Engineer: The target is the tail assembly chaperone: MATTRTSKAAAQAEDAAEEAVDEVWLKLQTENHIPPIVIKAPGHDVLTLVEPTKDQIDAWRNAKDVEAGERALFGDQFDLVHEIFDNKPVHIWENFNVMYLKHMFGTTGDDDLKG
The starting nanobody, numbered sequentially, is: DVQLVESGGGLVQAGGSLRLSCAASGFTFDDFDMYWGRQAPGKGREWVSGIDRLTGDTAYASSVKGRFTISRDNAKNTLYLQMNNLKPEDTALYYCVKALPLLSPDSPDLEGLGYWGQGTQVTVSS

Predicted starting complex, target first:
């Protein structure tokens, strides 16, 4: 009786803890979700740029050259980004940079305050 | 390792001049736009001036335009800020800043994302 009650209480506490952890994790994943950027440029595969991970952001901030920073942000899409934009007028590249940064990081002063 | 070492700060009378230098190492200096930022006591960080890596085009905060001149020497991996006609409101810790890839001078609300040096103190007495 005592062993069974102790086991049941422990199981109930474990279930409650698991449920609370799952609920918090789900909330973290879904709140303020940033959808991928999808670009369909004529003559190229579809470019899909997902939200960078924290490790990718850290690598971008600590990049020792431009290529390293771009590879950190774009991941496996890096080659496609340059295939699409390298032979286009430079203002298209500049517009893409602005759009990317606004989409992924916002354009408010919040990032400046973190600075 | 990325390093930005500012120097040239000090105490100066209002109306005076100072020239700040920033020695950069640990990264490809020519690859990055460079900025000067500052932080006055008890205030947030403020963008002061920037210089484009390719064109050398410069930009200035309205509060310093006409008085401050940013320049860079890519051969020496050095960034400069010539500050003339200094005012007490210019008193601040001045930082050399390496831009991040994709950042541009036309995205001022993101300048706080850069890599900031340790700073050099400028104090302007009235």
């Amino acid at each position: 009786m005592a062993t069974t009650r102790t086991s049941k209480a422990a199981a109930q506490a474990e279930d409650a803890a698991e449920e609370a952890v799952d609920e918090v994790w789900l909330k973290l994943q879904t709140e303020n979700h940033i959808p991928p950027i999808v670009i369909k440029a004529p003559g190229h595969d579809v470019l899909t740029l997902v939200e960078p991970t924290k490790d990718q952001i850290d690598a971008w901030r600590n990049a020792k050259d431009v290529e390293a920073g771009e590879r950190a942000l774009f991941g496996d899409q890096f080659d496609l980004v340059h295939e699409i934009f390298d032979n286009k007028p430079v203002h298209i590249w500049e517009n893409f940079n602005v759009m990317y940064l606004k989409h992924m990081f916002g354009t408010t002063g919040d990032d400046d305050l973190k600075g | 390792d990325v390093q930005l070492v500012e120097s040239g700060g000090g105490l100066v009378q209002a109306g005076g001049s100072l020239r700040l230098s920033c020695a950069a190492s640990g990264f490809t200096f020519d690859d990055f736009d460079m900025y000067w930022g500052r932080q006055a006591p008890g205030k947030g960080r403020e963008w002061v001036s920037g210089i484009d890596r390719l064109t050398g085009d410069t930009a200035y905060a309205s509060s310093v335009k006409g008085r401050f001149t940013i320049s860079r020497d890519n051969a020496k991996n050095t960034l400069y800020l010539q500050m003339n006609n200094l005012k007490p409101e210019d008193t601040a810790l001045y930082y050399c800043v390496k831009a991040l890839p994709l950042l541009s001078p036309d995205s001022p609300d993101l300048e706080g994302l850069g890599y900031w040096g340790q700073g050099t103190q400028v104090t302007v007495s009235s």

Analyst: Every structure and binding outcome here is a computed prediction, not a measurement.

Engineer: What does G26->L do in the binder's CDR1?

Analyst: Predicted affinity stays about the same, so the starting design remains the parent. Glycine only grazes the target's K64, and leucine, though larger, gets no more purchase on it.

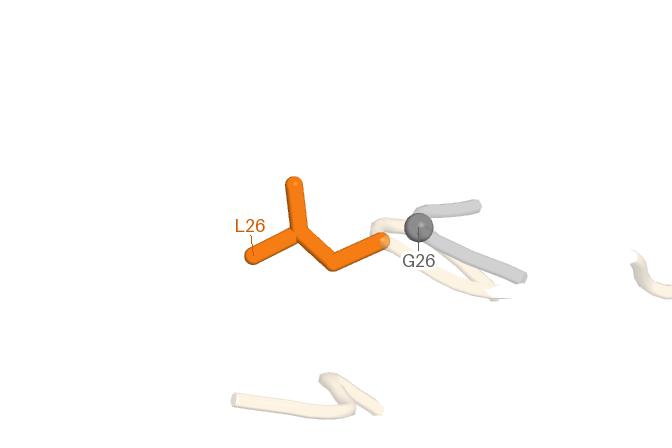
G26->L is shown with the old side chain gray and the new one orange; target residues, blue in close-ups, are too distant to appear here. The close-ups each come from a single predicted structure, whose polar contacts are dashed; the text follows the consensus of the predictions, so the two can differ.

Engineer: And L100->Y/E111->Y, in CDR3?

Analyst: The calculation is indifferent, and the parent stays. The binder shifts, but tyrosine at 100 rests against the target's W60 and R61 just as leucine did. Position 111 goes from no stable contact to brushing the target's G109. The rings seem to add little useful surface.

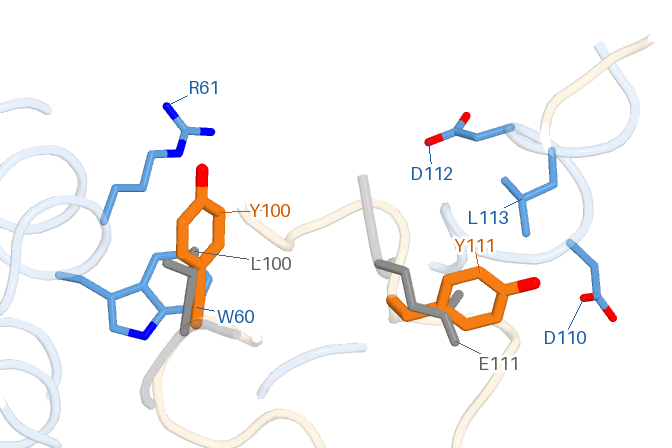
L100->Y/E111->Y is shown with target W60, R61, D110, D112 and L113.

Engineer: What about L100->P?

Analyst: Predicted affinity rises sharply, and this candidate becomes the parent. Proline keeps the contact with target W60 and gives up R61, while the binder's Y115 now meets target N62. Since leucine and tyrosine both reach more of the target, the benefit may come from shape: proline restricts the backbone and, beside the binder's P101, could hold CDR3 in a suitable conformation.

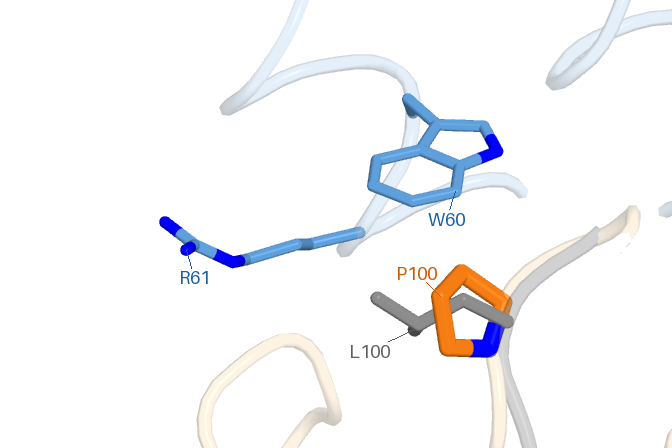
L100->P is shown with target W60 and R61.

Engineer: How does D31->L/L103->V fare?

Analyst: It is strongly disfavored by the calculation and is dropped. In the parent, D31 of CDR1 touches target V66 and hydrogen-bonds to its backbone, while L103 of CDR3 lies against target L101. The candidate has no reliable predicted placement, so its contacts can't be read. Losing a polar group or shortening a hydrophobic side chain could each be responsible.

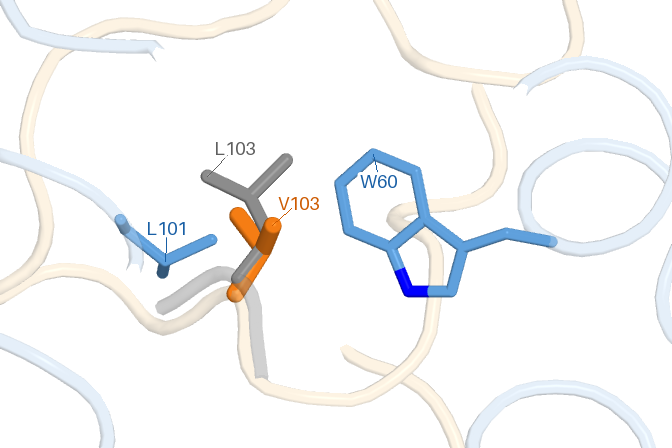
L103->V is shown with target W60 and L101.

Engineer: Does T28->W in CDR1 change anything?

Analyst: The predicted effect is negligible, so threonine stays. The main-chain hydrogen bond to target K64 survives, as it needs no particular side chain. Tryptophan trades threonine's additional bond to that backbone for contact with target D65, perhaps an even exchange.

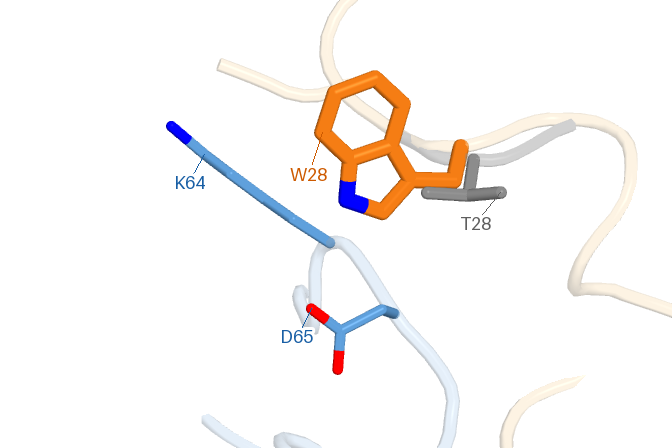
T28->W is shown with target K64 and D65.

Engineer: What comes of D31->E/S107->T?

Analyst: The pair is expected to enhance affinity, and both replacements enter the parent. Glutamate keeps the hydrogen bond to the target's V66 backbone but leans on D65 instead of V66, despite the like charges. In CDR3, serine had no lasting contact, whereas threonine, with its extra methyl, reaches target V98. Either change could supply the gain.

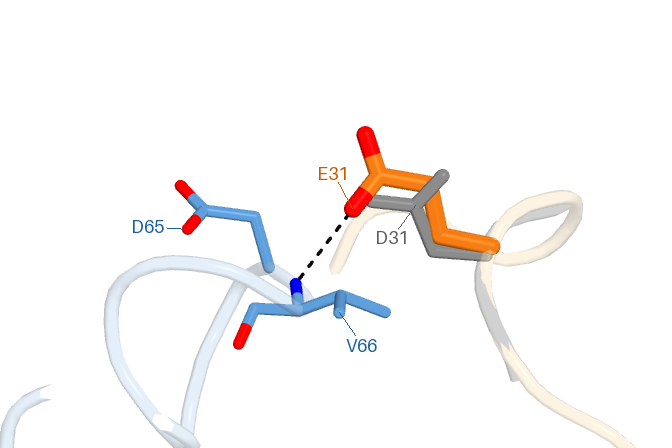
D31->E is shown with target D65 and V66.

Engineer: Now P101->Y, in CDR3?

Analyst: Predicted affinity falls, and proline is kept. Proline sits against target W60, V66 and G69, with a backbone hydrogen bond to W60. Tyrosine retains that bond, extends to target L73 and F74, and hydrogen-bonds to N97. But the binder shifts: its F32 loses target V66, its L102 loses F74, and its L110 loses L101. The ring probably gains its contacts by displacing its neighbors.

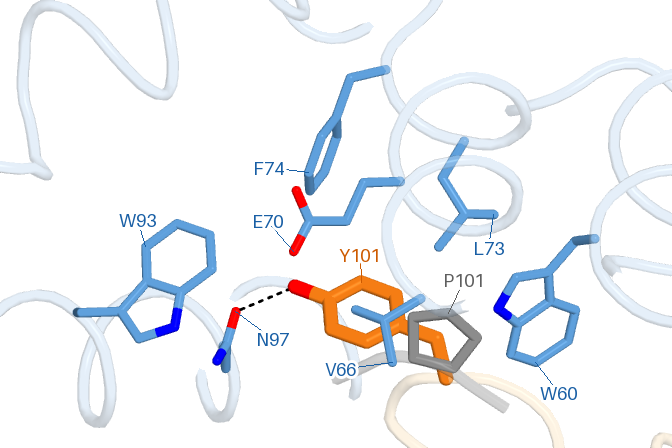
P101->Y is shown with target W60, V66, E70, L73, F74, W93 and N97.

Engineer: What happens with E111->I?

Analyst: The calculation favors it, making it the new parent. Neither side chain holds a steady target contact, though the binder's P100 gains target R61 and its T107 gains K102. Removing an acid near the target's D112 might help, but the earlier candidate with tyrosine here showed no net gain, so the explanation is uncertain.

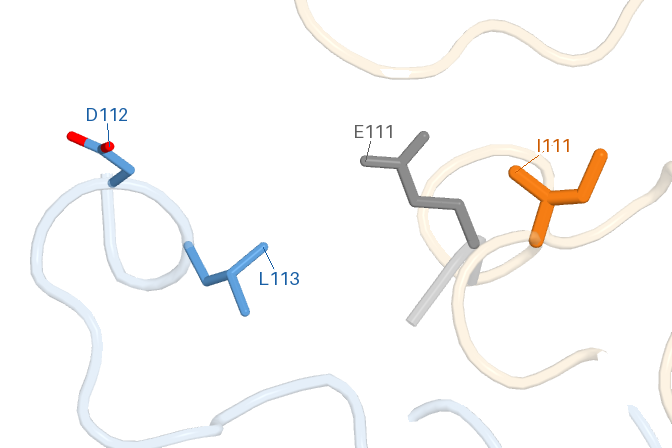
E111->I is shown with target D112 and L113.

Engineer: And E31->D/P101->D?

Analyst: The predicted effect is negative, so neither is kept. D31 returns to lying against target V66, its hydrogen bond intact. D101 keeps the backbone bond to target W60 but loses proline's snug contact with W60 and G69, and puts a negative charge beside target E70. Repulsion and a looser loop are plausible causes, though the reversion at 31 may contribute.

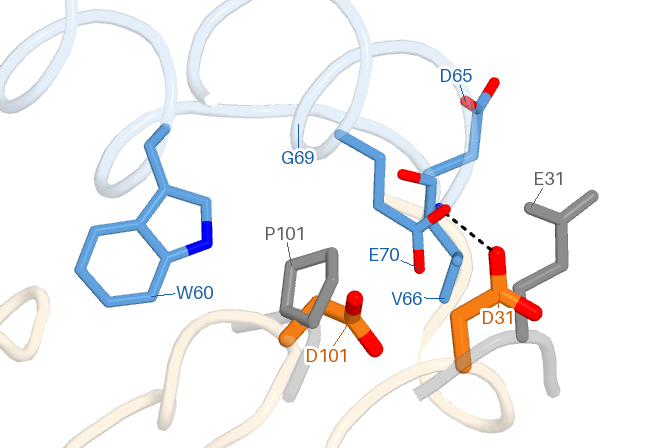
E31->D/P101->D is shown with target W60, D65, V66, G69 and E70.

Engineer: How about G26->I/L102->V?

Analyst: Predicted affinity drops steeply, and the parent stands. Position 26 still just skims target K64. The binder's L102 in CDR3 had nestled among target L73, F74, N97, Y100 and L101, a largely hydrophobic helical patch; valine leaves it and merely grazes W60. The binder moves, and its P101 loses the backbone bond to W60. Valine's shorter reach is the likelier cause, although it isn't tested alone.

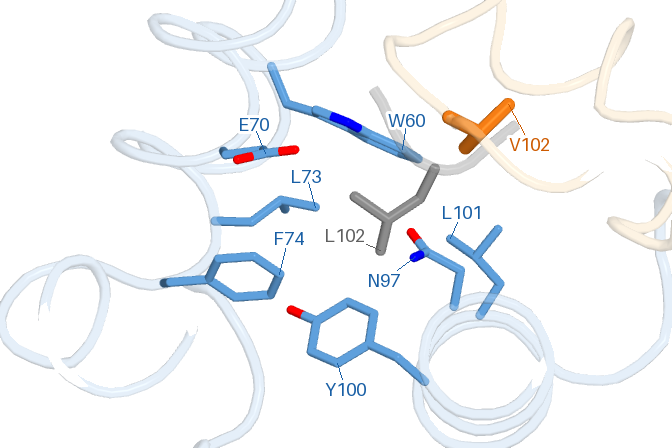
L102->V is shown with target W60, E70, L73, F74, N97, Y100 and L101.

Engineer: What of L113->W/Y115->Q, toward the end of the binder's CDR3?

Analyst: These are expected to reduce affinity and are not carried forward. Tryptophan keeps leucine's contacts with target W60 and F105 and its backbone bond to R61, and also reaches I57. Glutamine still touches target R61, but hydrogen-bonds to N62 where tyrosine lay against it. Meanwhile the binder's P100, P101 and T107 lose target R61, E70 and V98, respectively. Extra bulk or the missing tyrosine ring may unsettle the loop.

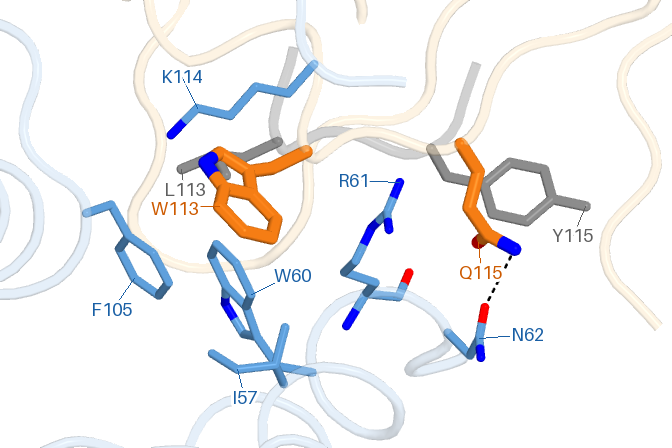
L113->W/Y115->Q is shown with target I57, W60, R61, N62 and F105.

Engineer: Does L110->F in CDR3 matter?

Analyst: Predicted affinity is essentially unchanged, and leucine stays. Phenylalanine covers target L101 and F105 as leucine does, adding K102 and G106, while the binder's T107 loses K102. This spot appears to accept either hydrophobic side chain without rewarding size.

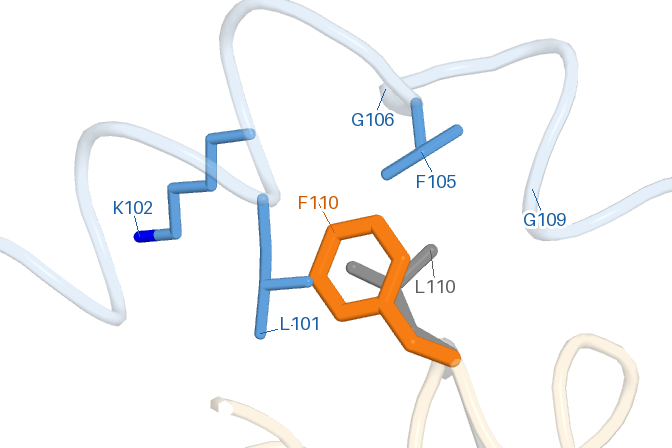
L110->F is shown with target L101, K102, F105, G106 and G109.

Engineer: What about D33->N/L54->S, in CDR1 and CDR2?

Analyst: The predicted effect is positive, and both join the parent. Neither position has a stable target contact before or after. Elsewhere the binder's L103 gains target W60, while its P100 loses R61 and its T107 loses V98 and K102. These contacts don't explain the gain, and the two replacements can't be separated.

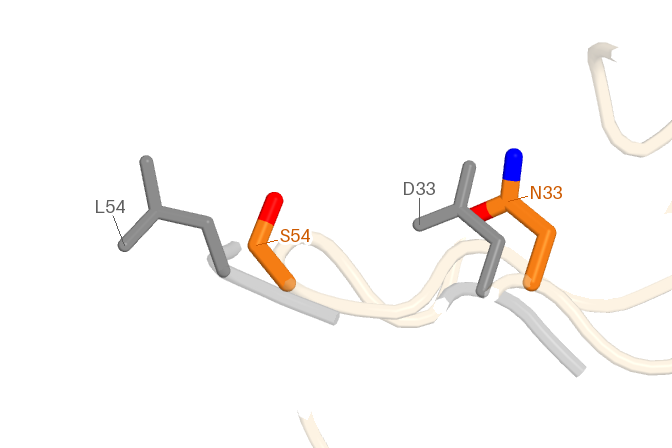
D33->N/L54->S is shown, with no target residue near enough to be drawn.

Engineer: And F32->Y/Y115->D?

Analyst: The calculation heavily disfavors this candidate, so it is set aside. In CDR1, tyrosine keeps phenylalanine's contacts with target K64, D65 and V66 and adds hydrogen bonds to the A63 and D65 backbone. At 115, tyrosine rested on target N62, whereas aspartate hardly reaches N62 or R61. Both candidates lacking the ring at 115 lose ground, which suggests it matters, but each carries another replacement.

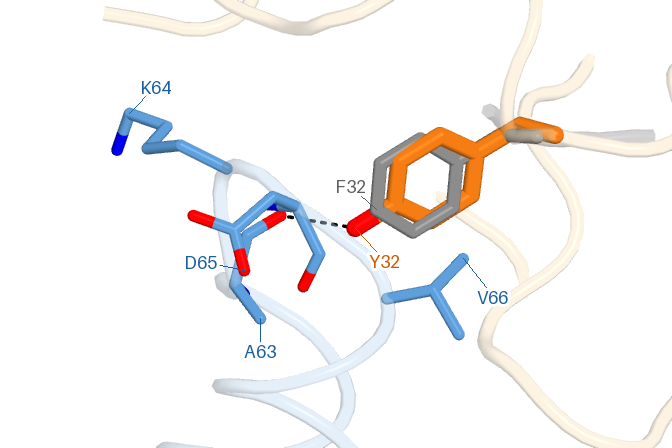
F32->Y is shown with target A63, K64, D65 and V66.

Engineer: What does K98->Y/L103->Y do in CDR3?

Analyst: A large loss of affinity is predicted, and the parent is retained. Tyrosine at 98 hydrogen-bonds to the target's R61 and A63 backbone as lysine did, but lacks the positive charge. At 103, tyrosine keeps target L101 and loses W60. The binder shifts, and its P101 no longer rests against W60 either. Bulky rings may disturb the fit around that tryptophan.

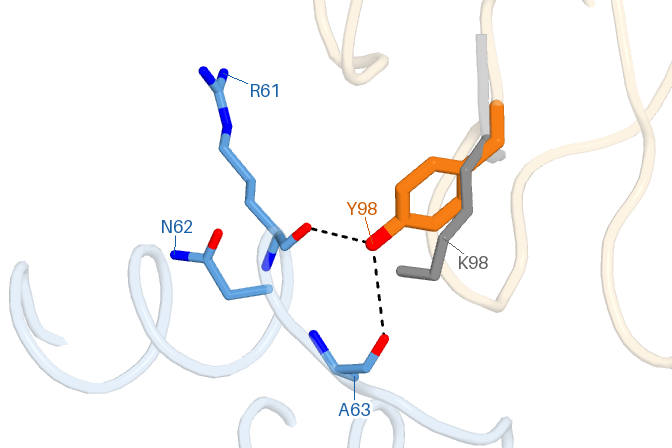
K98->Y is shown with target R61, N62 and A63.

Engineer: How does E31->D/I111->D come out?

Analyst: Predicted affinity falls a long way, so both are discarded. D31 keeps the bond to the target's V66 backbone and moves away from D65. Position 111 still has no steady contact, so direct contacts explain little. An acid there may be unwelcome near the target's acidic stretch, consistent with isoleucine outdoing glutamate, but the reversion at 31 could share the blame.

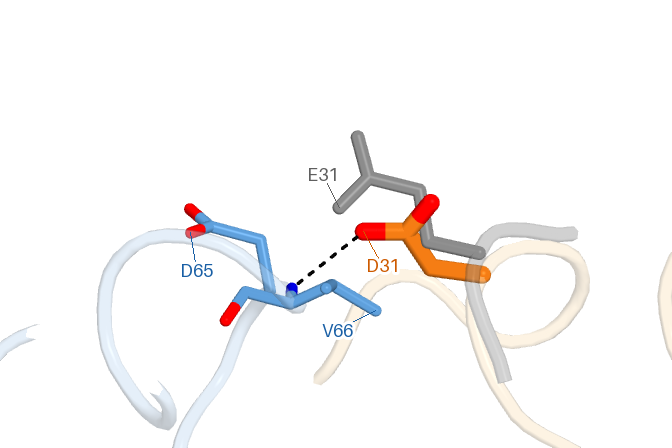
E31->D is shown with target D65 and V66.

Engineer: Which design comes out best overall?

Analyst: The one carrying D31->E/D33->N/L54->S/L100->P/S107->T/E111->I, which is strongly favored over the start and has a confidently predicted interface.
Its sequence is: DVQLVESGGGLVQAGGSLRLSCAASGFTFDEFNMYWGRQAPGKGREWVSGIDRSTGDTAYASSVKGRFTISRDNAKNTLYLQMNNLKPEDTALYYCVKAPPLLSPDTPDLIGLGYWGQGTQVTVSS

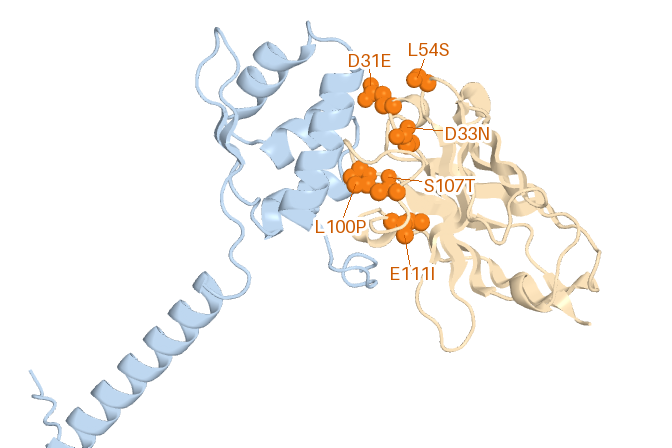
The final complex is shown with the target pale blue, the binder pale orange and the side chains that differ from the start as orange spheres.

Engineer: So what does this target want from a binder?

Analyst: The predictions favor a compact, largely hydrophobic CDR3 against the target's helices. Prolines at binder positions 100 and 101 sit on target W60, and leucine at 102 fills the patch around target L73, F74 and Y100. Leucines at binder 103, 110 and 113 cover target W60, L101 and F105, with phenylalanine also tolerated at 110.

Along the target's R61 to V66, the favored design hydrogen-bonds to the backbone through its T28, E31 and K98, and lays the rings of its F27, F32 and Y115 against the surface. It also has uncharged residues at 33 and 111 and serine at 54, whose roles are unclear.

The calculation argues against tyrosine at binder 101 and glutamate at 111. With less certainty, because the replacements come in pairs, it also disfavors shortening 102 or 103, aspartate at 101 or 111, added bulk at 98, 103 or 113, and removing the ring at 115. Larger side chains at 26, 28 and 110 bring no predicted benefit.